User: The target is a bacterial probable Fe(2+)-trafficking protein.

Target sequence: MARMVHCVKLGREAEGLEKPPLKGEVGKRIFENVSKDAWRMWLEHSKMLINEYRLDLISEAGQRIWMTELDKYFFSGGTEAAQPPPDYVAPKDKQE

Starting antibody Fv, with heavy (HC) and light (LC) chains each numbered sequentially: VH: QVQLVQSGAEVKKPGSSVKVSCKASGGTSPLKSISWVRQAPGQGLEWMGGIIIVVNLINYAQKFQGRVTITADESSAYMELSSLRSEDTAVYYCATRPNTPGIRAFAYWGQGTLVTVSS VL: DIQMTQSPSTLSASVGDRVTITCRASQNIDDELAWYQQKPGKAPNLLIYKASTLFTGVPSRFSGSGSGTEFTLTISSLQPDDLATYYCQQDYTGSTFGQGTKVEVK

Here is the predicted structure of the unmutated complex.
């Protein structure tokens, strides 16, 4: 029988992830509070964000935006809605 | 300069699985991403999937969705291909981009791992 | 997945010739295209990234151009060391390689 969690995104009991999807406290929080289906929904949503903002996730700035949007998506964010900083420029989108 | 060293050649039977490893050395910082690319004898390059390690974001090529599993940490990456068939006979490469943001091309490649699938 | 189509599949040329290889993407990929050279038994080598930027250590006879859906790799004067198979690759979303262009001596 699959491990069940109360999924904060779906608002009901649902099948949980088999292991934390990320390291550290954010990974534990997702593991405890986010279902497999909701995580899949986030991954699809995040692909749209990556493409729209041309995020480069090996960069610290790109990672920070991605993590902030993750927190907003599941936990209503501990801060204002995460947006790219006004001066964020996706690597290789501009020829300068 | 990153060097990627892969595990040795393998001979597998149809229906089994193979797991190929890729270890980074000589670099100044941890692996941030890895991709897996294969090449069947006499054929072209075929991207299988990749991982952005720090965010554990994995993309698989549609052809391999459901049969491939990519895992990694800051020093090593693994690709497991299940339900092997003779068509899966190929050289399997790991490859990574430079740690420079904005450069997405694969600058560093492993030496390749030959996987032979035969009865 | 984005499809990448190279032409020609095989190209015969003499040393000193100007060689042109084309690559077409099935949808707009901006300039997120790379070119690789591969010799038998070896891993591919990166030549060009972002459509036109020469990778460190690559001879200046190699150049790339294009954006959107049409891209070109040019070797201004073919050398014997350039006999290889060439691949384009999109890295706009996921990744896809073209089928390759084998360059042979005439």
């Amino acid at each position: 029988m699959a491990r069940m969690v109360h999924c904060v995104k779906l608002g009901r009991e649902a099948e949980g992830l088999e292991k934390p999807p990320l390291k550290g406290e954010v990974g534990k929080r997702i593991f405890e509070n986010v279902s497999k289906d909701a995580w899949r929904m986030w991954l699809e949503h995040s692909k749209m964000l990556i493409n729209e903002y041309r995020l480069d996730l090996i960069s610290e700035a790109g990672q920070r935006i991605w993590m902030t949007e993750l927190d907003k998506y599941f936990f209503s964010g501990g801060t204002e809605a995460a947006q790219p900083p006004p001066d964020y420029v996706a690597p290789k989108d501009k020829q300068e | 300069q990153v060097q990627l060293v892969q595990s040795g050649a393998e001979v597998k039977k149809p229906g089994s699985s193979v797991k190929v490893s890729c270890k980074a050395s000589g670099g100044t910082s941890p692996l941030k991403s890895i991709s897996w690319v294969r090449q069947a004898p006499g054929q072209g390059l075929e991207w299988m999937g990749g991982i952005i390690i720090v965010v554990n974001l994995i993309n698989y090529a549609q052809k391999f969705q459901g049969r491939v599993t990519i895992t990694a940490d800051e020093s090593s990456a693994y690709m497991e291909l299940s339900s092997l068939r003779s068509e899966d006979t190929a050289v399997y490469y790991c490859a990574t981009r430079p740690n420079t943001p904005g450069i997405r091309a694969f600058a560093y490649w492993g030496q390749g791992t030959l996987v032979t699938v035969s009865s | 997945d984005i499809q990448m189509t190279q032409s020609p599949s095989t190209l015969s040329a003499s040393v000193g010739d100007r060689v042109t290889i084309t690559c077409r993407a099935s949808q707009n990929i901006d300039d997120e295209l790379a070119w690789y050279q591969q010799k038998p038994g070896k891993a591919p080598n990166l030549l060009i990234y972002k459509a036109s930027t020469l990778f460190t250590g690559v001879p200046s006879r190699f150049s790339g151009s294009g954006s959107g859906t049409e891209f070109t790799l040019t070797i201004s004067s073919l050398q014997p060391d350039d006999l290889a198979t060439y691949y384009c690759q999109q890295d706009y979303t996921g990744s896809t390689f073209g089928q390759g262009t084998k360059v042979e001596v005439k």

Model: The structures and binding outcomes discussed here are computed predictions, not measurements.

User: What happens with HC asparagine 56 to aspartate and HC leucine 57 to glutamate?

Model: In CDR-H2, HC Asn56 hydrogen-bonds to the backbone of target Pro21, and HC Leu57 rests against target Leu43. Predicted binding is weaker. HC Asp56 loses the hydrogen bond, while HC Glu57 bonds to target Ser46 and Trp66 and meets target Ile50 and Leu57. Those gains may not repay placing charges in largely nonpolar surroundings.

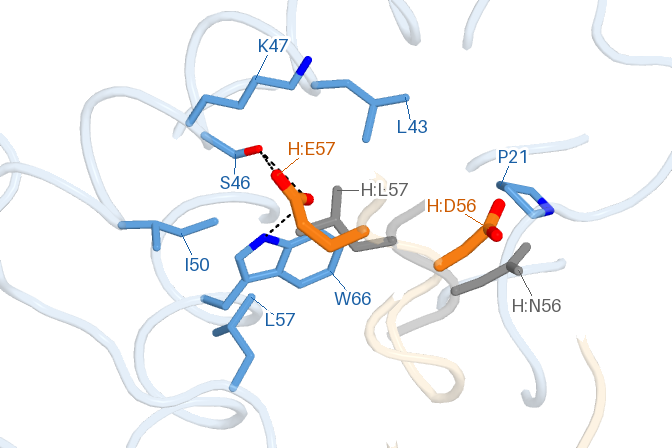
HC asparagine 56 to aspartate and leucine 57 to glutamate near target Pro21, Ser46 and Trp66, with old side chains gray, new ones orange and target residues blue. Here and below, any dashes link polar atoms that lie close in one sampled model; a bond that most other predictions lack is treated as absent in the text.

User: And HC leucine 57 to isoleucine with LC tyrosine 49 to aspartate?

Model: HC Leu57 contacts target Leu43, while the framework residue LC Tyr49 has no stable target contact. The pair is predicted to diminish binding sharply. The antibody cannot be placed reliably, so no contacts explain the loss.

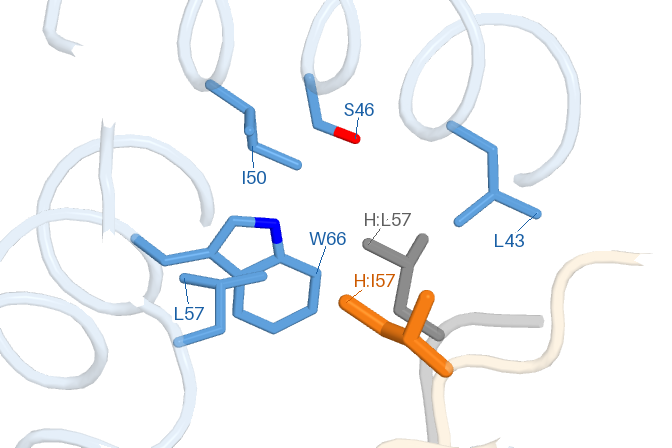
HC leucine 57 to isoleucine, near target Leu43, Ile50 and Trp66.

User: What about HC leucine 57 to tryptophan and HC glycine 102 to lysine?

Model: The leucine lies against target Leu43, and HC Gly102 in CDR-H3 hydrogen-bonds through its backbone to target Asp56. Predicted binding is far weaker, with no dependable model of the complex. Both replacements are larger, so crowding is one possibility.

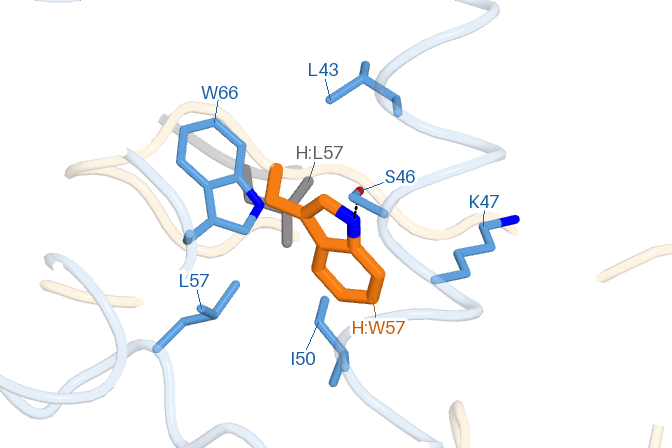
HC leucine 57 to tryptophan, near target Leu43, Lys47 and Trp66.

User: How do HC arginine 104 to lysine and LC aspartate 91 to valine fare?

Model: HC Arg104 in CDR-H3 bonds to the backbone of target Leu55 but sits near the positive target Arg54. LC Asp91 in CDR-L3 has no lasting target contact. This candidate is predicted to boost binding and becomes the parent. HC Lys104 only grazes target Leu55, and LC Val91 gains no contact. Eased repulsion might contribute, but the mutations' effects cannot be separated.

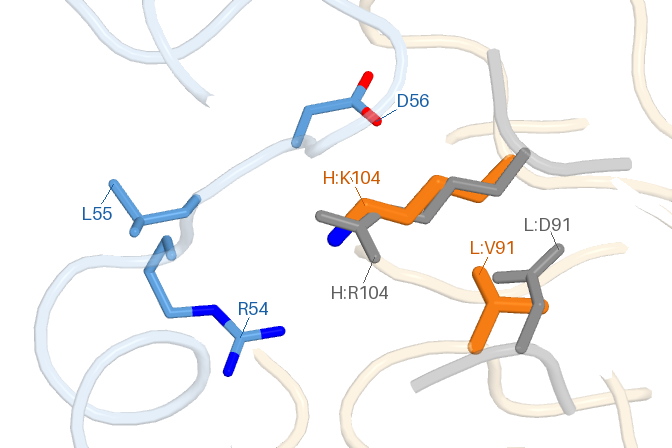
HC arginine 104 to lysine and LC aspartate 91 to valine, with target Arg54, Leu55 and Asp56.

User: On that parent, what about HC lysine 104 to leucine and LC tyrosine 92 to phenylalanine?

Model: HC Lys104 brushes target Leu55, and LC Tyr92 in CDR-L3 brushes target Asn51. Predicted binding is weaker. HC Leu104 skims target Asp56, and LC Phe92 leans on target Arg54. Removing a charge and a hydroxyl may suit this polar patch poorly.

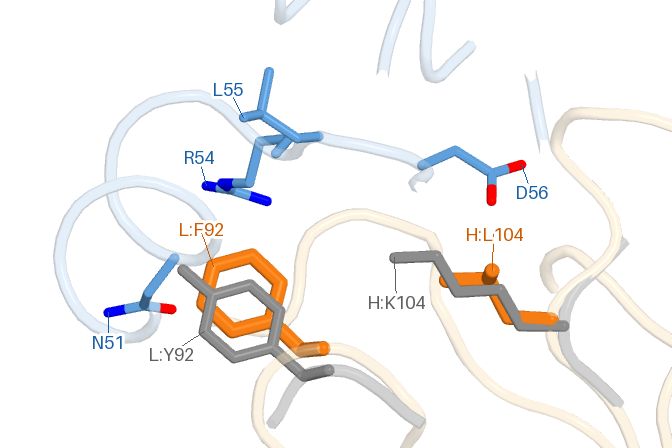
HC lysine 104 to leucine and LC tyrosine 92 to phenylalanine, with target Asn51, Arg54 and Asp56.

User: And HC valine 54 to proline with LC threonine 53 to serine?

Model: HC Val54 in CDR-H2 contacts target Gln63, and LC Thr53 in CDR-L2 hydrogen-bonds to target Asp93. Predicted binding is essentially unchanged, so the parent stays. Proline, similarly compact, keeps its contact, while serine loses the hydrogen bond, suggesting that bond is dispensable.

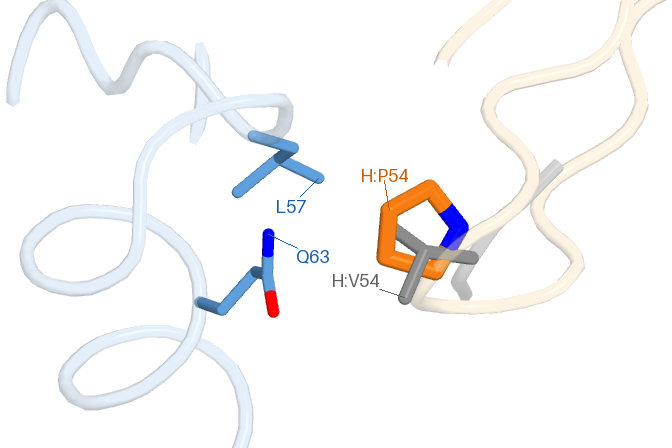
HC valine 54 to proline, beside target Leu57 and Gln63.

User: What follows from HC lysine 32 to tryptophan and LC lysine 50 to histidine?

Model: HC Lys32 in CDR-H1 lies against target Ile58, and LC Lys50 in CDR-L2 grazes target Asp93. The mutations are predicted to diminish binding greatly. No reliable bound arrangement emerges, so a poor fit for the bulky tryptophan is only a guess.

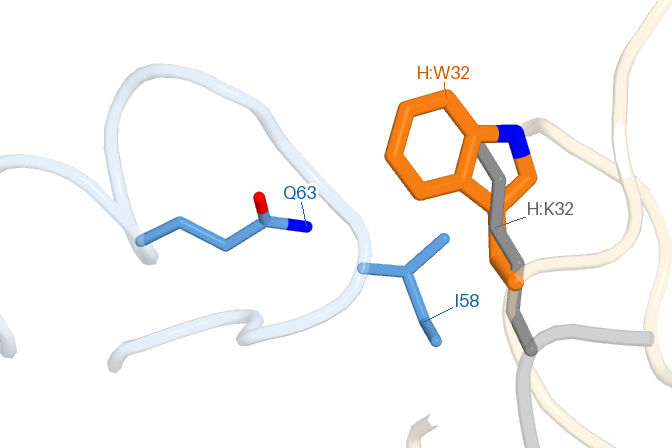
HC lysine 32 to tryptophan, near target Ile58 and Gln63.

User: What about HC arginine 97 to serine and HC proline 101 to asparagine?

Model: Both are in CDR-H3. HC Arg97 forms a salt bridge with target Asp56 and touches target Ile58, while HC Pro101 sits against target Ser59 and Pro91. Predicted binding is much weaker, and the antibody's placement becomes uncertain. Losing both a charge pair and proline's rigidity plausibly unsettles the loop.

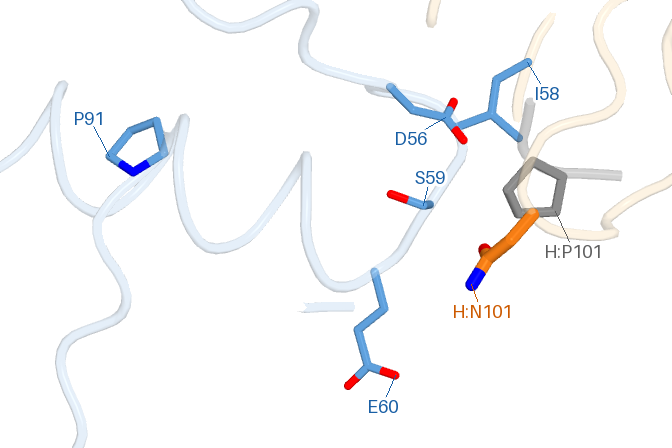
HC proline 101 to asparagine, near target Asp56, Ser59 and Pro91.

User: And HC isoleucine 103 to leucine with LC threonine 93 to isoleucine?

Model: HC Ile103 in CDR-H3 has no consistent target contact, and LC Thr93 in CDR-L3 lightly touches target Asn51. This candidate is predicted to diminish binding. LC Ile93 presses against target Asn51, and HC Asn59 gains a hydrogen bond to target Lys47, but HC Pro101 leaves target Ser59. Isoleucine may be a poor partner for a polar amide.

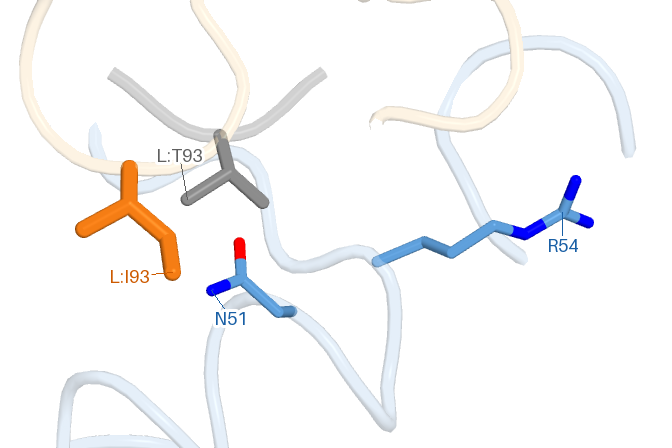
LC threonine 93 to isoleucine, near target Asn51 and Arg54.

User: How about HC isoleucine 58 to proline and HC isoleucine 103 to glutamate?

Model: HC Ile58 in CDR-H2 just reaches target Lys47, and HC Ile103 has no steady partner on the target. Predicted binding is stronger, making this the new parent. Neither position gains contacts, but HC Leu57 now settles against target Leu43 and LC Lys50 against target Lys92. The benefit may be indirect, through loop shape or charge.

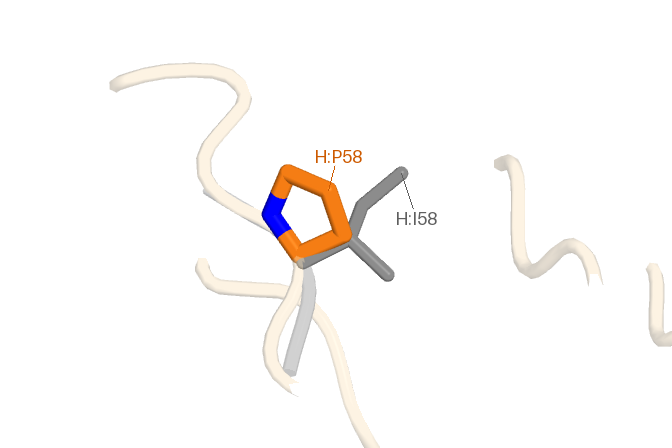
HC isoleucine 58 to proline, with no target residue close enough to draw.

User: From there, what do HC valine 55 to tryptophan and LC lysine 50 to aspartate do?

Model: HC Val55 in CDR-H2 nestles against target Leu57 and Trp66, and LC Lys50 touches target Lys92. Predicted binding is far weaker. LC Asp50 gains a salt bridge to target Lys92, but HC Trp55 moves to target Leu22, Gln63 and Met67. The HC loses its links to target Pro21, Lys23 and Leu43, suggesting that the large ring displaces its neighbours.

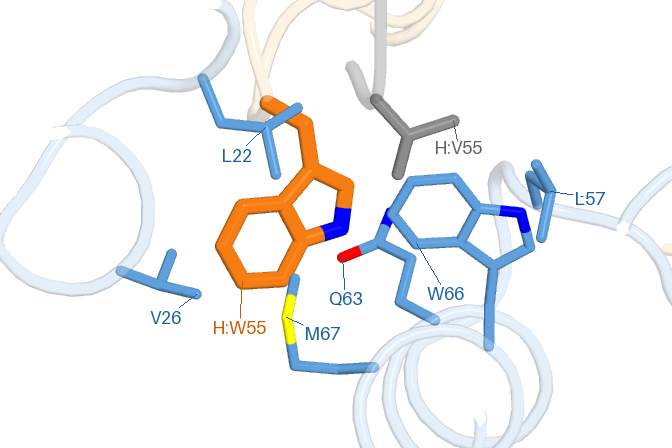
HC valine 55 to tryptophan, among target Leu22, Leu57, Trp66 and Met67.

User: And HC threonine 100 to serine with HC glutamate 103 to serine?

Model: In CDR-H3, HC Thr100 skims target Ile58 and Gln95, while HC Glu103 holds no target contact. The pair is predicted to diminish binding. HC Ser100 grazes target Ile58 and Lys94, HC Ser103 gains nothing, and LC Lys50 loses target Lys92. The local contacts offer little explanation.

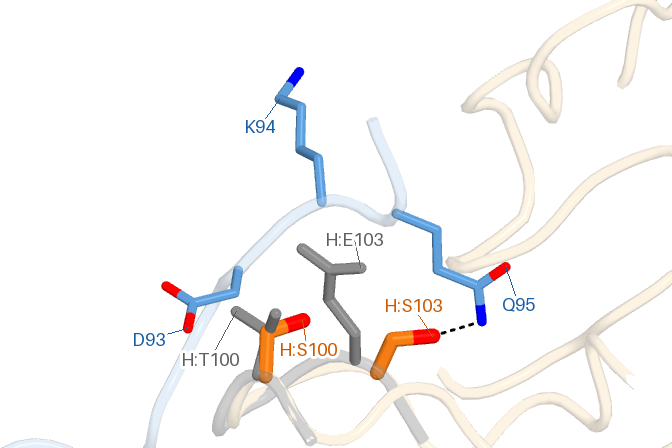
HC threonine 100 to serine and glutamate 103 to serine, with target Asp93, Lys94 and Gln95.

User: What about HC proline 101 to leucine and LC glutamate 32 to tryptophan?

Model: HC Pro101 touches target Ser59 and Pro91, and LC Glu32 in CDR-L1 forms a salt bridge with target Arg54. Predicted binding is much weaker. Leucine keeps only target Ser59, tryptophan finds no stable partner, and LC Lys50 loses target Lys92. The missing charge pair and reduced packing may both matter.

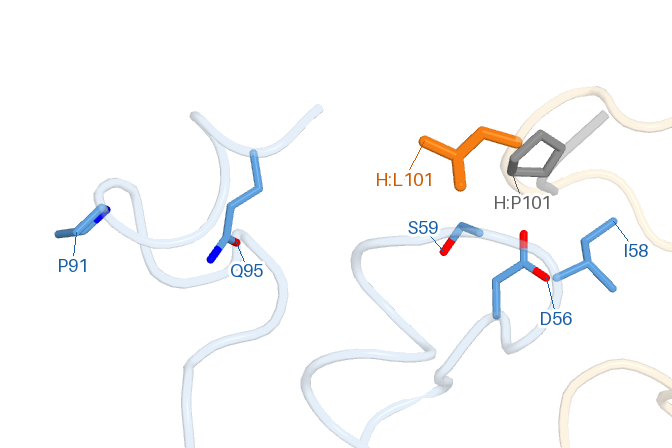
HC proline 101 to leucine, near target Ser59 and Pro91.

User: How do HC asparagine 59 to glutamate and LC glutamate 32 to tyrosine fare?

Model: HC Asn59 in CDR-H2 rests on target Lys47, and LC Glu32 pairs with target Arg54. These mutations are predicted to diminish binding. Despite its complementary charge, HC Glu59 makes no lasting contact. LC Tyr32 meets target Lys92, which LC Lys50 releases. Losing the salt bridge is again a likely cost.

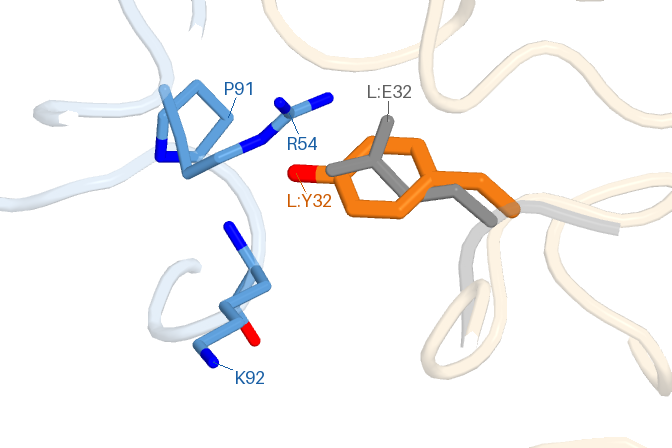
LC glutamate 32 to tyrosine, near target Arg54, Pro91 and Lys92.

User: And HC asparagine 59 to arginine with LC aspartate 31 to tyrosine?

Model: HC Asn59 contacts target Lys47, and LC Asp31 in CDR-L1 brushes target Lys92. Predicted binding is far weaker. Neither replacement engages the target, and the antibody shifts, losing contacts with target Pro91 and Lys92. Both mutations make the binder more positive near target lysines, which may be unfavorable, though charge alone cannot explain why glutamate also loses target Lys47.

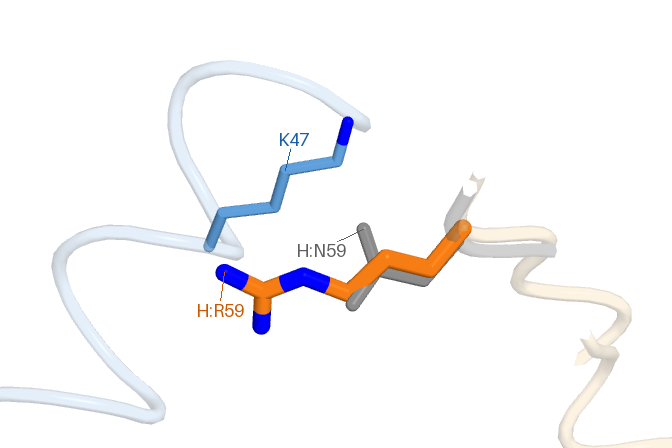
HC asparagine 59 to arginine, near target Lys47.

User: What happens with HC lysine 32 to histidine and HC arginine 97 to lysine?

Model: Both original residues touch target Ile58, and HC Arg97 also pairs with target Asp56. This candidate is predicted to diminish binding sharply. Both replacements still reach target Ile58, but the salt bridge disappears and the antibody shifts, giving up contacts with target Pro91 and Lys92. Arginine's reach and branched tip may matter beyond its charge.

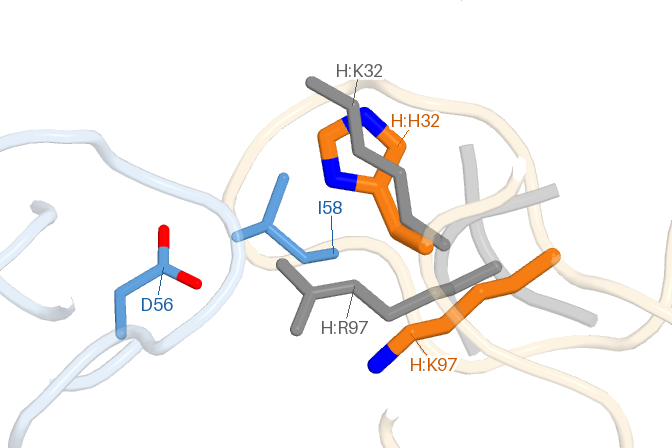
HC lysine 32 to histidine and arginine 97 to lysine, with target Asp56 and Ile58.

User: What about HC leucine 31 to phenylalanine and HC proline 101 to valine?

Model: HC Leu31 in CDR-H1 has no regular target contact, while HC Pro101 meets target Ser59 and Pro91. Predicted binding is much weaker. HC Phe31 gains nothing, and HC Val101 touches target Asp56, Ser59 and Gln95 but misses target Pro91. HC Val55 also loses target Leu57, and LC Lys50 loses target Lys92. Proline may hold a loop shape that its replacements cannot.

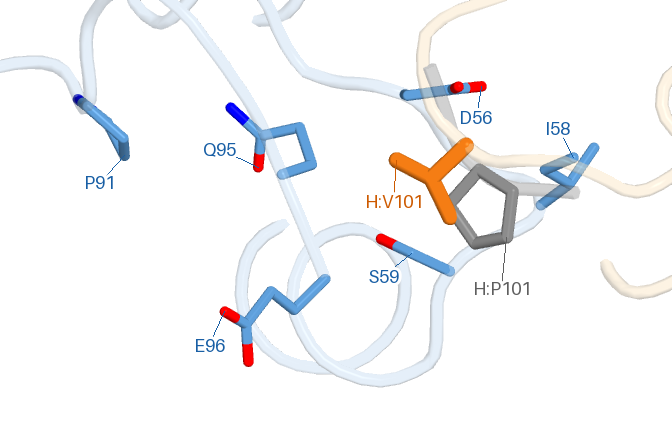
HC proline 101 to valine, near target Asp56, Ser59, Pro91 and Gln95.

User: Which design is best overall, and what does this target want?

Model: The best carries HC isoleucine 58 to proline, HC isoleucine 103 to glutamate, HC arginine 104 to lysine and LC aspartate 91 to valine. Its predicted binding is far stronger than the starting antibody's, and its interface is modelled confidently.

Final sequence: VH: QVQLVQSGAEVKKPGSSVKVSCKASGGTSPLKSISWVRQAPGQGLEWMGGIIIVVNLPNYAQKFQGRVTITADESSAYMELSSLRSEDTAVYYCATRPNTPGEKAFAYWGQGTLVTVSS VL: DIQMTQSPSTLSASVGDRVTITCRASQNIDDELAWYQQKPGKAPNLLIYKASTLFTGVPSRFSGSGSGTEFTLTISSLQPDDLATYYCQQVYTGSTFGQGTKVEVK

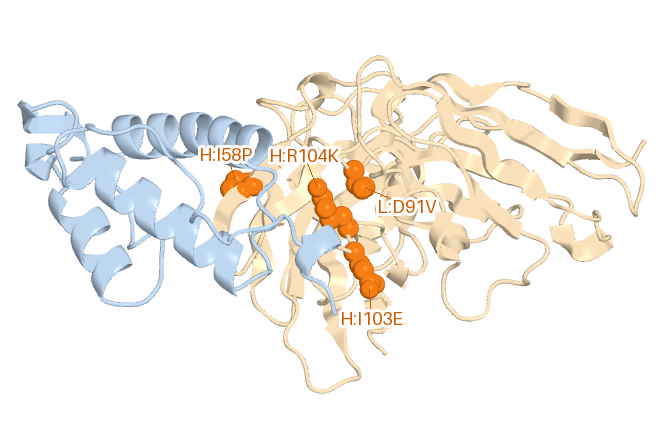
The final complex, with the target pale blue, the binder pale orange and side chains that differ from the start as orange spheres.

Because the mutations come in pairs, individual preferences are inferences. The predictions favor HC Arg97 opposite target Asp56 and LC Glu32 opposite target Arg54, supported by rigid HC Pro101, small HC Gly102 and slender HC Lys32. They favor modest hydrophobic side chains, HC Ile52, Val55 and Leu57, on the patch formed by target Leu43, Leu57 and Trp66. HC position 54 appears to accept valine or proline.

Around that core, the predictions favor polar partners: HC Asn56 for the backbone of target Pro21, HC Asn59 for target Lys47, and LC Thr93 for target Asn51. HC Glu74 and LC Asp30 add salt bridges to target Lys23 and Lys92, respectively, although HC Lys104 remains near the like-charged target Arg54.

The predicted gains come from positions with little direct contact or an imperfect charge match. The predictions argue against putting bulky aromatics in the core, adding charges on the hydrophobic patch, replacing HC Pro101, or breaking the salt bridges to target Asp56 and Arg54.